The target was a bacterial DUF4926 domain-containing protein.

Target sequence: MIQEFEQAVLTEDLPEYGLVAGDVGTVVDITTDGKHATLEFFNFAGETIAVALVEIHQVRPLNANEVIHARPRGA

Starting binder sequence: SRLIMLIYQRIVRFMDAIRELSPNEEAERRVEGLEKRLQEIMASGASDEEIIEALKALQKAILPYLMEVMEEARKKKKKKKKNQ

Predicted starting complex, target first:
């Protein structure tokens, strides 16, 4: 379902990265078995804040009807 | 091409993260080599499809090193927090 270079949304928190469910990242790589993905998260300043290896069920595709929202990191 | 720009910007973000999180001579030398390769790809005169594939290959080459650098940075923060 998710594909390289597409946006994906966390379905659960990743507290080791300071990320929460609903955070949006971009897909960097998907393993050949399709069970894991590497996601990049970056802020609006264009800085990479995390690169996380996740299980495929921990993300979902971004829905085109979803509204952009801004969450401060570490606030 | 929008995809070329997307991958290009990601590679720049990766290089910036390496410099920020690992500010030493080895990291600087590696990033300089990556910048040279990136410039070669962008100046190649190749088709958009060939440029995209070369950029994807460069991204894949950088990724393990970036993840190592970021993991080390997280361990340092965790160790500092434990010592406080």
């Amino acid at each position: 379902m998710i594909q390289e270079f597409e946006q994906a949304v966390l379905t659960e928190d990743l507290p080791e990265y300071g990320l929460v469910a609903g955070d949006v990242g971009t897909v960097v790589d998907i393993t050949t078995d399709g069970k894991h993905a590497t996601l990049e998260f970056f802020n609006f300043a264009g800085e990479t804040i995390a690169v996380a290896l996740v299980e495929i069920h921990q993300v979902r595709p971004l829905n085109a009807n979803e509204v952009i929202h801004a969450r401060p990191r570490g606030a | 091409s929008r995809l070329i720009m997307l991958i290009y910007q990601r590679i720049v973000r990766f290089m910036d993260a390496i410099r920020e999180l690992s500010p030493n001579e080895e990291a600087e030398r590696r990033v300089e080599g990556l910048e040279k390769r990136l410039q070669e790809i962008m100046a190649s005169g190749a088709s958009d499809e060939e440029i995209i594939e070369a950029l994807k290959a460069l991204q894949k080459a950088i990724l393990p090193y970036l993840m190592e650098v970021m993991e080390e940075a997280r361990k340092k923060k965790k160790k500092k927090k434990k010592n406080q």

All structures and binding outcomes described here were predicted by computation, not measured.

The first variant made the binder changes K56M and Q59K, and with both present, its predicted hold on the target loosened greatly. In the starting design, these helix 3 residues lay against target F5 and V28, respectively. The variant could not be placed on the target with confidence, so its contacts were unknown. A positive charge may have been poorly suited to the nonpolar surface of V28. The starting design remained the incumbent, the best design so far and the basis for the next variant.

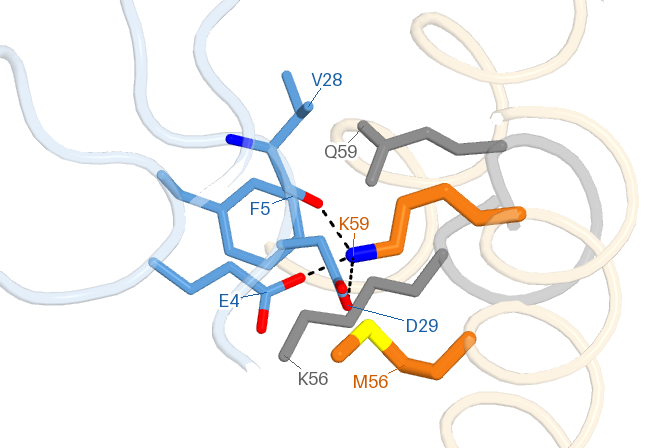
Binder Q59K and K56M near target E4, F5, V28 and D29, with old side chains gray, new ones orange and target residues blue. Here and below, any dashes link polar atoms that lie close in one sampled model; only those that persist from model to model count as bonds in the text.

In terms of predicted binding, L3F with M70W made the binder far inferior to the incumbent. Binder L3, in helix 1, had touched target F5, while M70, in helix 3, had stretched along target strand residues T48 to V51. No reliable complex emerged. Methionine can bend to follow a strand, and a rigid tryptophan perhaps could not.

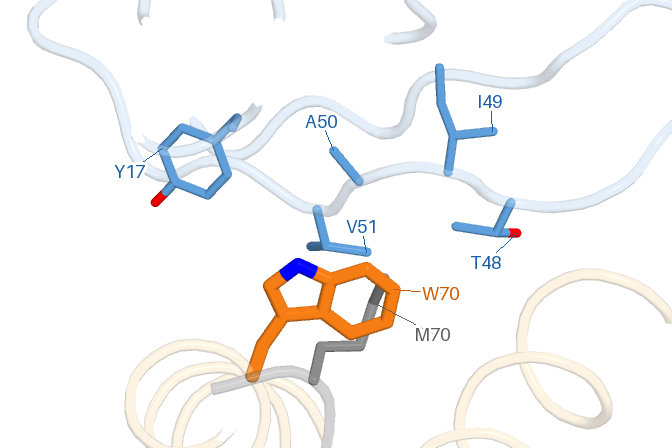
Binder M70W beside target Y17, T48, I49, A50 and V51.

In the model, F14H with M70Q appeared to leave the binder much worse at binding. Binder F14, in helix 1, had rested against target E40, and M70 had covered the target's T48 to V51 stretch. Both replacements were similar in size to the originals but more polar. The variant's placement was uncertain, so a loss of nonpolar packing was only a plausible explanation.

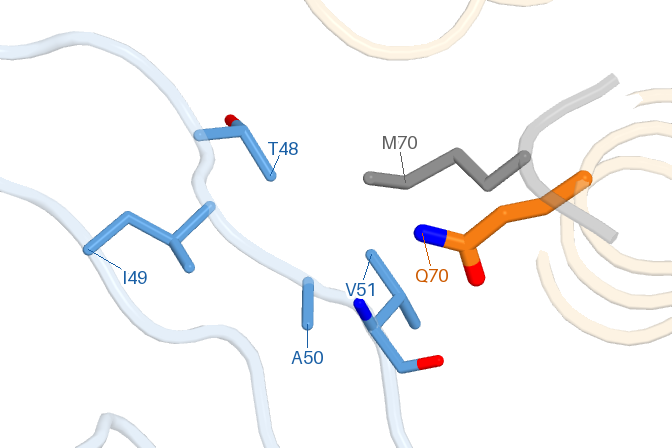
Binder M70Q beside target T48, I49, A50 and V51.

With F14W and E20K in helix 1, the binder's predicted hold tightened. Where F14 had met only target E40, W14 also reached V28 and T48 and formed a hydrogen bond to E40. Tryptophan suits such a mixed surface because its broad ring carries an NH donor. Binder E20 had made no lasting contact, whereas K20 formed a salt bridge with target E47. Either change could have supplied the gain, and both passed into the new incumbent.

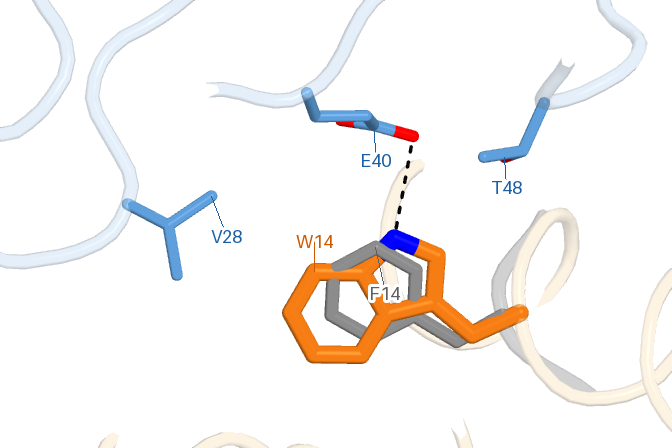
Binder F14W with target V28, E40 and T48.

For computed binding, W14D with L66W made the variant far inferior to that incumbent, and no dependable arrangement was found. Aspartate removed the ring that had spanned target V28, E40 and T48, and would presumably have been repelled by E40. In binder helix 3, L66 had only grazed target V51, and tryptophan may have been too bulky there.

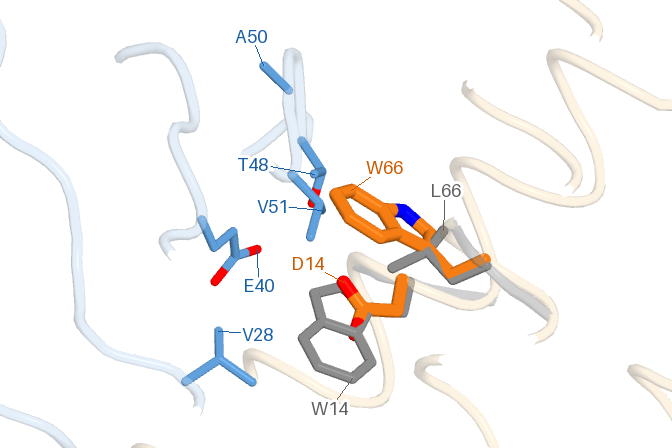
Binder W14D and L66W, laid onto the earlier design's pose, near target V28, E40, T48, A50 and V51.

As modelled, D16N with L66I appeared to leave the binder better at binding. The contacts did not explain this result. Binder position 16, in helix 1, had no stable contact before or after the change, and I66 brushed target V51 as lightly as leucine had. Binder M70 even lost its contact with V51. Both changes were carried forward in the new incumbent.

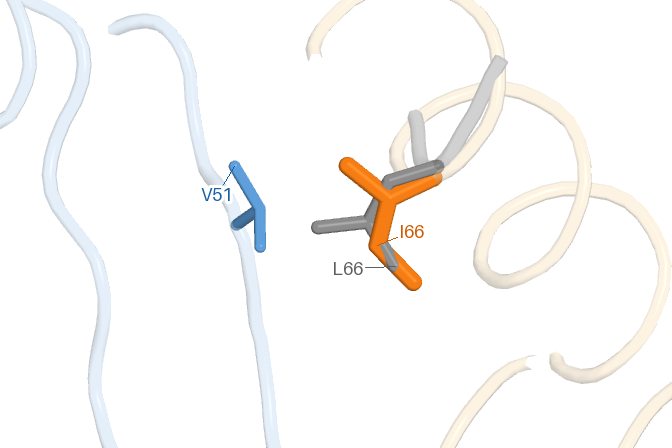
Binder L66I beside target V51.

Once K56V and Q59F were introduced, the expected hold on the target loosened sharply. Binder K56 had leaned on target F5, and Q59 had skimmed F5 and V28. Although both replacements were hydrophobic, the variant had no well-defined position on the target. Lysine's long carbon chain can lie against an aromatic ring, and valine, which is shorter and less favorable in a helix, may have been a poor substitute.

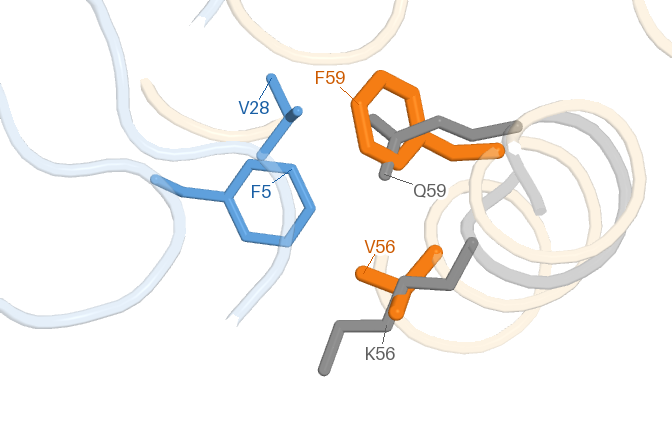
Binder Q59F and K56V near target F5 and V28.

In predicted affinity, K56M with M67N made the binder much inferior to the incumbent. Binder K56 had contacted target F5, and M67, also in helix 3, had covered target T38 and V51. No new contacts could be assigned reliably. A short, polar asparagine might have left that patch uncovered, but K56M had also appeared in an earlier poor variant and could have contributed.

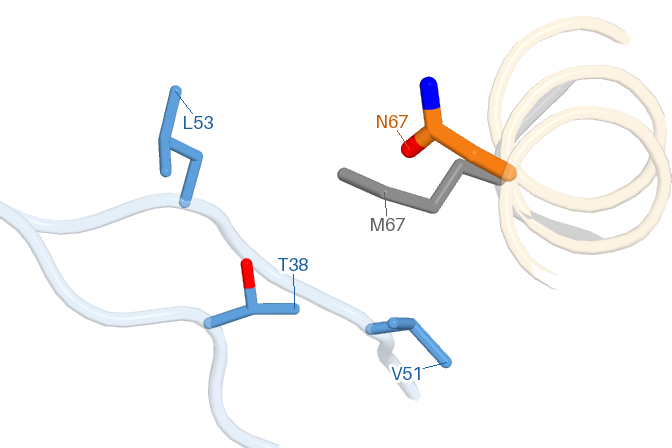
Binder M67N, superimposed on the earlier design's pose, with target T38, V51 and L53.

In the model, Q59W with M70K appeared to leave the binder far worse at binding, with no trustworthy bound structure. Tryptophan added considerable bulk where binder Q59 had lightly met target F5 and V28. Lysine put a charge where binder M70 had lain along target T48, I49 and A50. Since lysine is also long and flexible, those properties alone may not have been enough for this strand.

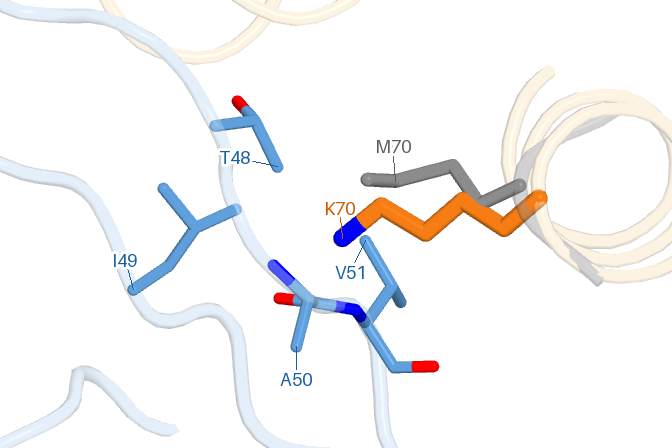
Binder M70K, laid onto the earlier design's pose, beside target T48 to V51.

When R13W and W14K were present, the computed hold weakened greatly. Binder R13, in helix 1, had formed a salt bridge with target E40 while lying against F42 and G46, and its neighbor W14 had donated a hydrogen bond to the same glutamate. The changes effectively exchanged the positions of a positive charge and an aromatic ring. The variant could not be positioned reliably, which suggested that the location of each group mattered.

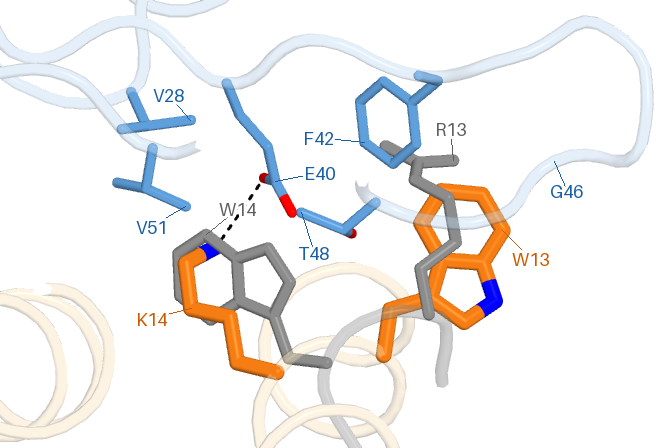
Binder R13W and W14K with target V28, E40, F42, G46, T48 and V51.

In terms of expected binding, R13I with W14R made the binder far inferior to the incumbent. Isoleucine could not reproduce the salt bridge from binder R13 to target E40, and arginine lacked the ring that W14 had set against target V28 and T48. An arginine at position 14 might in principle have paired with E40, but no convincing complex supported that possibility.

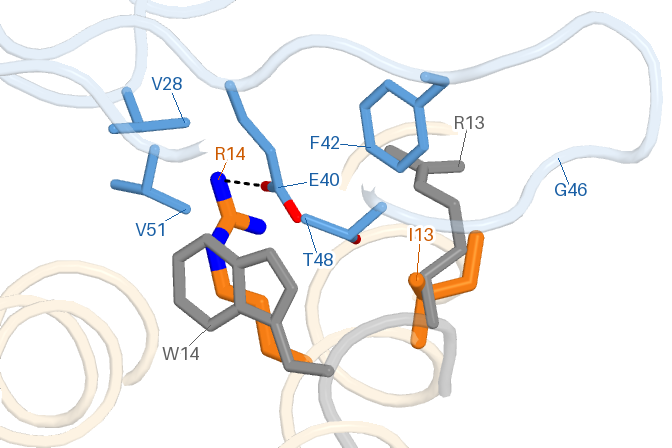
Binder R13I and W14R near target V28, E40, F42, G46, T48 and V51.

As computed, R13K with M67L appeared to leave the binder much worse at binding, and its placement was unresolved. Both changes were chemically conservative. Lysine, however, lacks the flat guanidinium group of arginine, which may have suited target E40 and F42. Leucine is branched and shorter than the methionine that had reached target T38 and V51. Preserving charge and hydrophobicity was apparently insufficient at one or both positions.

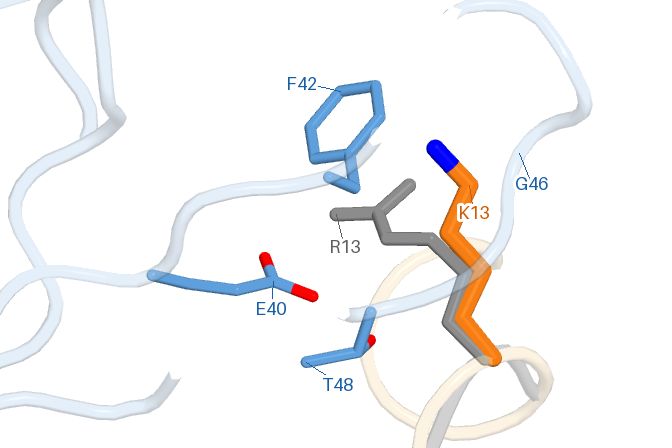
Binder R13K, superimposed on the earlier design's pose, with target E40, F42, G46 and T48.

With L3W and I66F in place, the predicted hold became far looser. Binder W3 still met target F5, as leucine had, and F66 lay against target T48 and V51, where isoleucine had only grazed V51. Meanwhile, binder W14 lost its contact with T48. The new phenyl ring may have competed with W14 for that surface, so that added contact at one position came at another's expense.

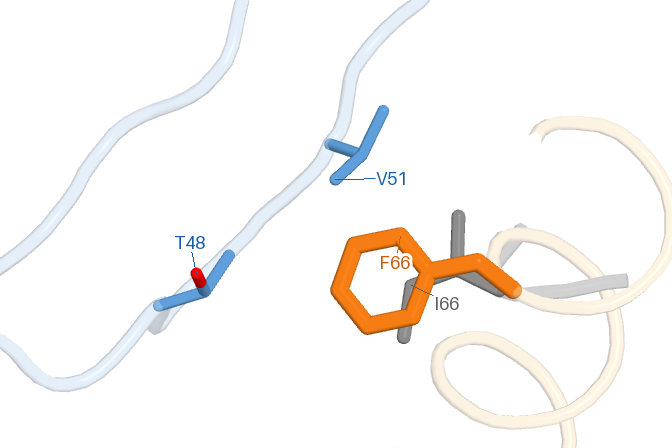
Binder I66F beside target T48 and V51.

For modelled binding, R13W with W14H made the variant much inferior to the incumbent. The changes removed the arginine that had paired with target E40 and shrank the ring that had extended to target V28 and T48. Histidine can donate a hydrogen bond but offers less nonpolar surface than tryptophan. Either loss could have mattered, and the bound geometry was too uncertain to interpret.

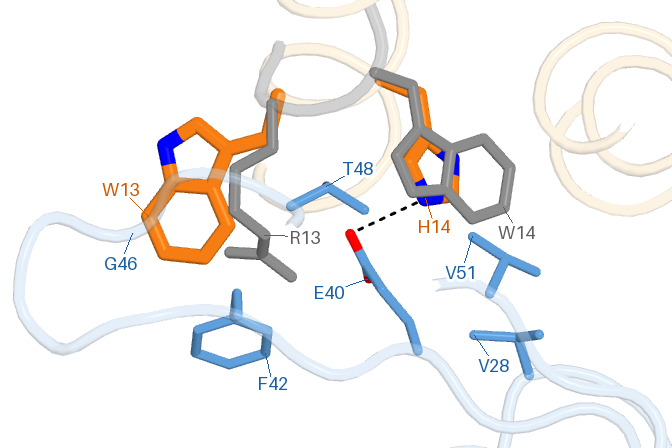
Binder R13W and W14H with target V28, E40, F42, G46, T48 and V51.

In the model, L63M with M70I, both in helix 3, appeared to leave the binder worse at binding. Binder position 63 shifted its contact from target V28 to T38. I70 retained target A50 but gave up T48 and I49, suggesting that a shorter, branched side chain covered the strand less well. Elsewhere, binder K56 gained a salt bridge with target E4, and binder R10 and I66 settled against target E40 and V51, respectively. These gains evidently did not compensate, and the incumbent stood.

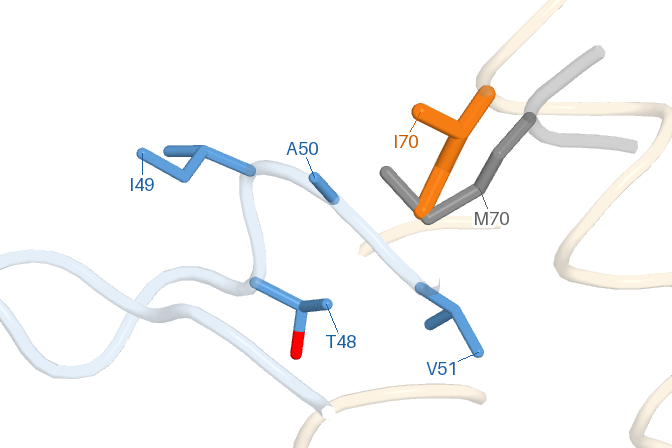
Binder M70I beside target T48, I49, A50 and V51.

Given R10I in helix 1 and Q59L in helix 3, the binder's predicted hold tightened. Binder R10 had made hydrogen bonds to target T26 and the V27 backbone, touched V28 and formed a salt bridge with E40. I10 exchanged all of these for contact with target F5. Binder L59 also settled against F5, which glutamine had only skimmed.

The effects extended beyond the changed residues. Binder K60 gained salt bridges with target E4 and D29, and I66 engaged target V51 more fully, while W14 lost its hydrogen bond to target E40 and L63 left target V28. Enclosing the F5 ring in aliphatic side chains plausibly outweighed the lost polar interactions, which must repay the cost of shedding water. The two contributions could not be separated, and both changes entered the new incumbent.

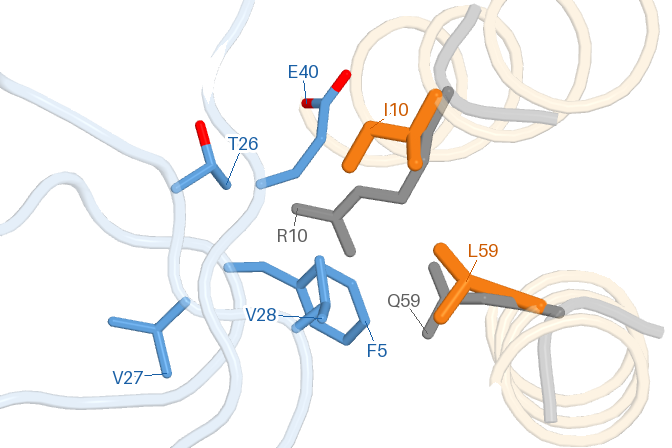
Binder R10I and Q59L with target F5, T26, V27, V28 and E40.

In terms of predicted binding, L3F with R13Y made the binder far inferior to this incumbent. Binder F3 kept the contact with target F5. Y13 preserved those with target F42 and G46 but could not form the salt bridge to E40, a likely source of the decline. Binder I10 also moved from target F5 to T26 and E40, L6 gained contact with target T26, and I66 lost target V51, so disturbed packing may have contributed.

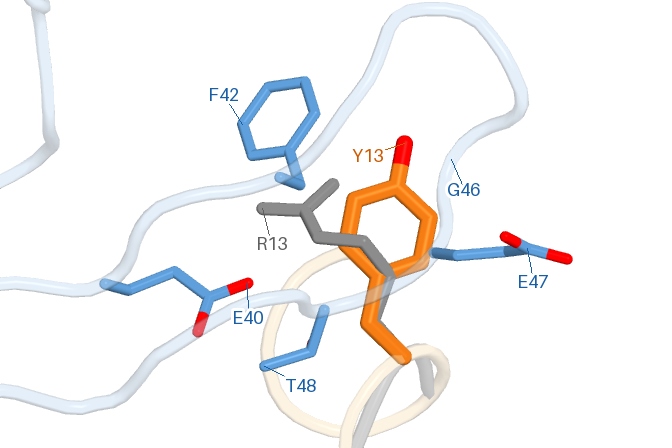
Binder R13Y near target E40, F42, G46, E47 and T48.

As modelled, L59G with I66L appeared to leave the binder much worse at binding. Glycine lost the contact that binder L59 had made with target F5, and binder L3 also parted from that ring. L66 still met target V51, which gained contact with binder M70 but lost W14, and binder L63 returned to target V28. Glycine probably uncovered F5 and may have destabilized helix 3, although reversing the earlier L66I change could also have carried a cost.

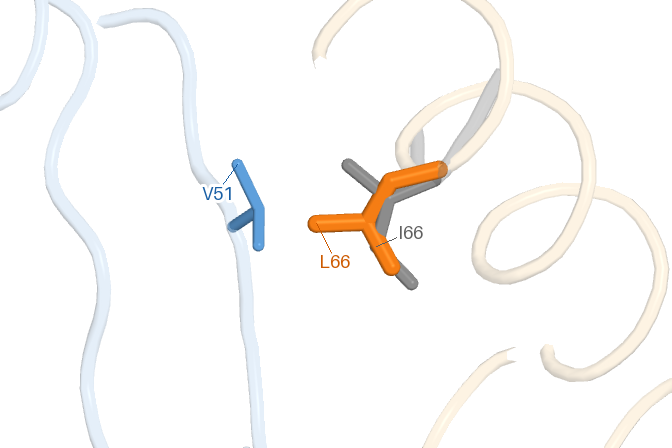
Binder I66L beside target V51.

The best design overall therefore carried R10I, F14W, D16N, E20K, Q59L and L66I. It was predicted to bind far better than the starting design, and its interface was modelled with confidence.

Final binder sequence: SRLIMLIYQIIVRWMNAIRKLSPNEEAERRVEGLEKRLQEIMASGASDEEIIEALKALLKAILPYIMEVMEEARKKKKKKKKNQ

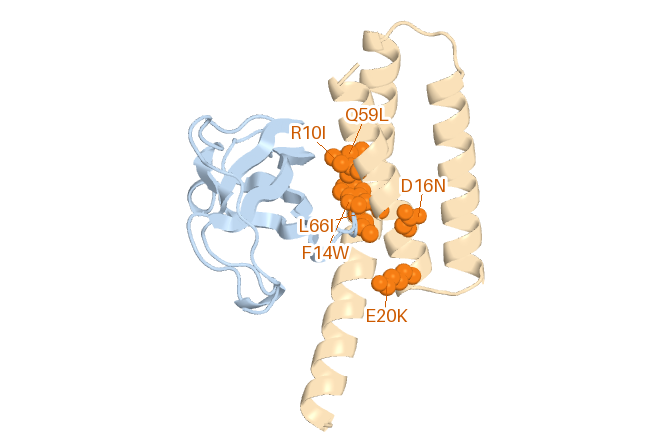
The whole final complex, with the target pale blue, the binder pale orange and side chains that differ from the start shown as orange spheres.

Taken together, the predictions favored a nonpolar enclosure for target F5, built from binder L3, L6, I7, I10 and L59 together with the long side chain of K56. Around target E40, they favored arginine at binder position 13, which supplied a salt bridge while lying against F42 and G46, and tryptophan at 14, which spanned target V28, E40, T48 and V51. Over target T38 and the T48 to V51 strand, they favored binder L63, I66 and the flexible methionines M67 and M70. Basic side chains completed the interface: binder K20 paired with target E47, K60 paired with target E4 and D29, and R74 met target Y17 and the E16 backbone.

The predictions disfavored variants that replaced binder R13, K56, M67 or M70, put histidine or a charged residue at 14, or introduced aromatic rings at 3, 59 or 66. Variants with lysine or glycine at 59 also fared poorly. Because every change was tested with a partner, these preferences remained inferences about individual positions. They pointed toward aliphatic side chains around target F5, a broad ring beside an arginine at target E40, and positive charges facing the surrounding acidic residues.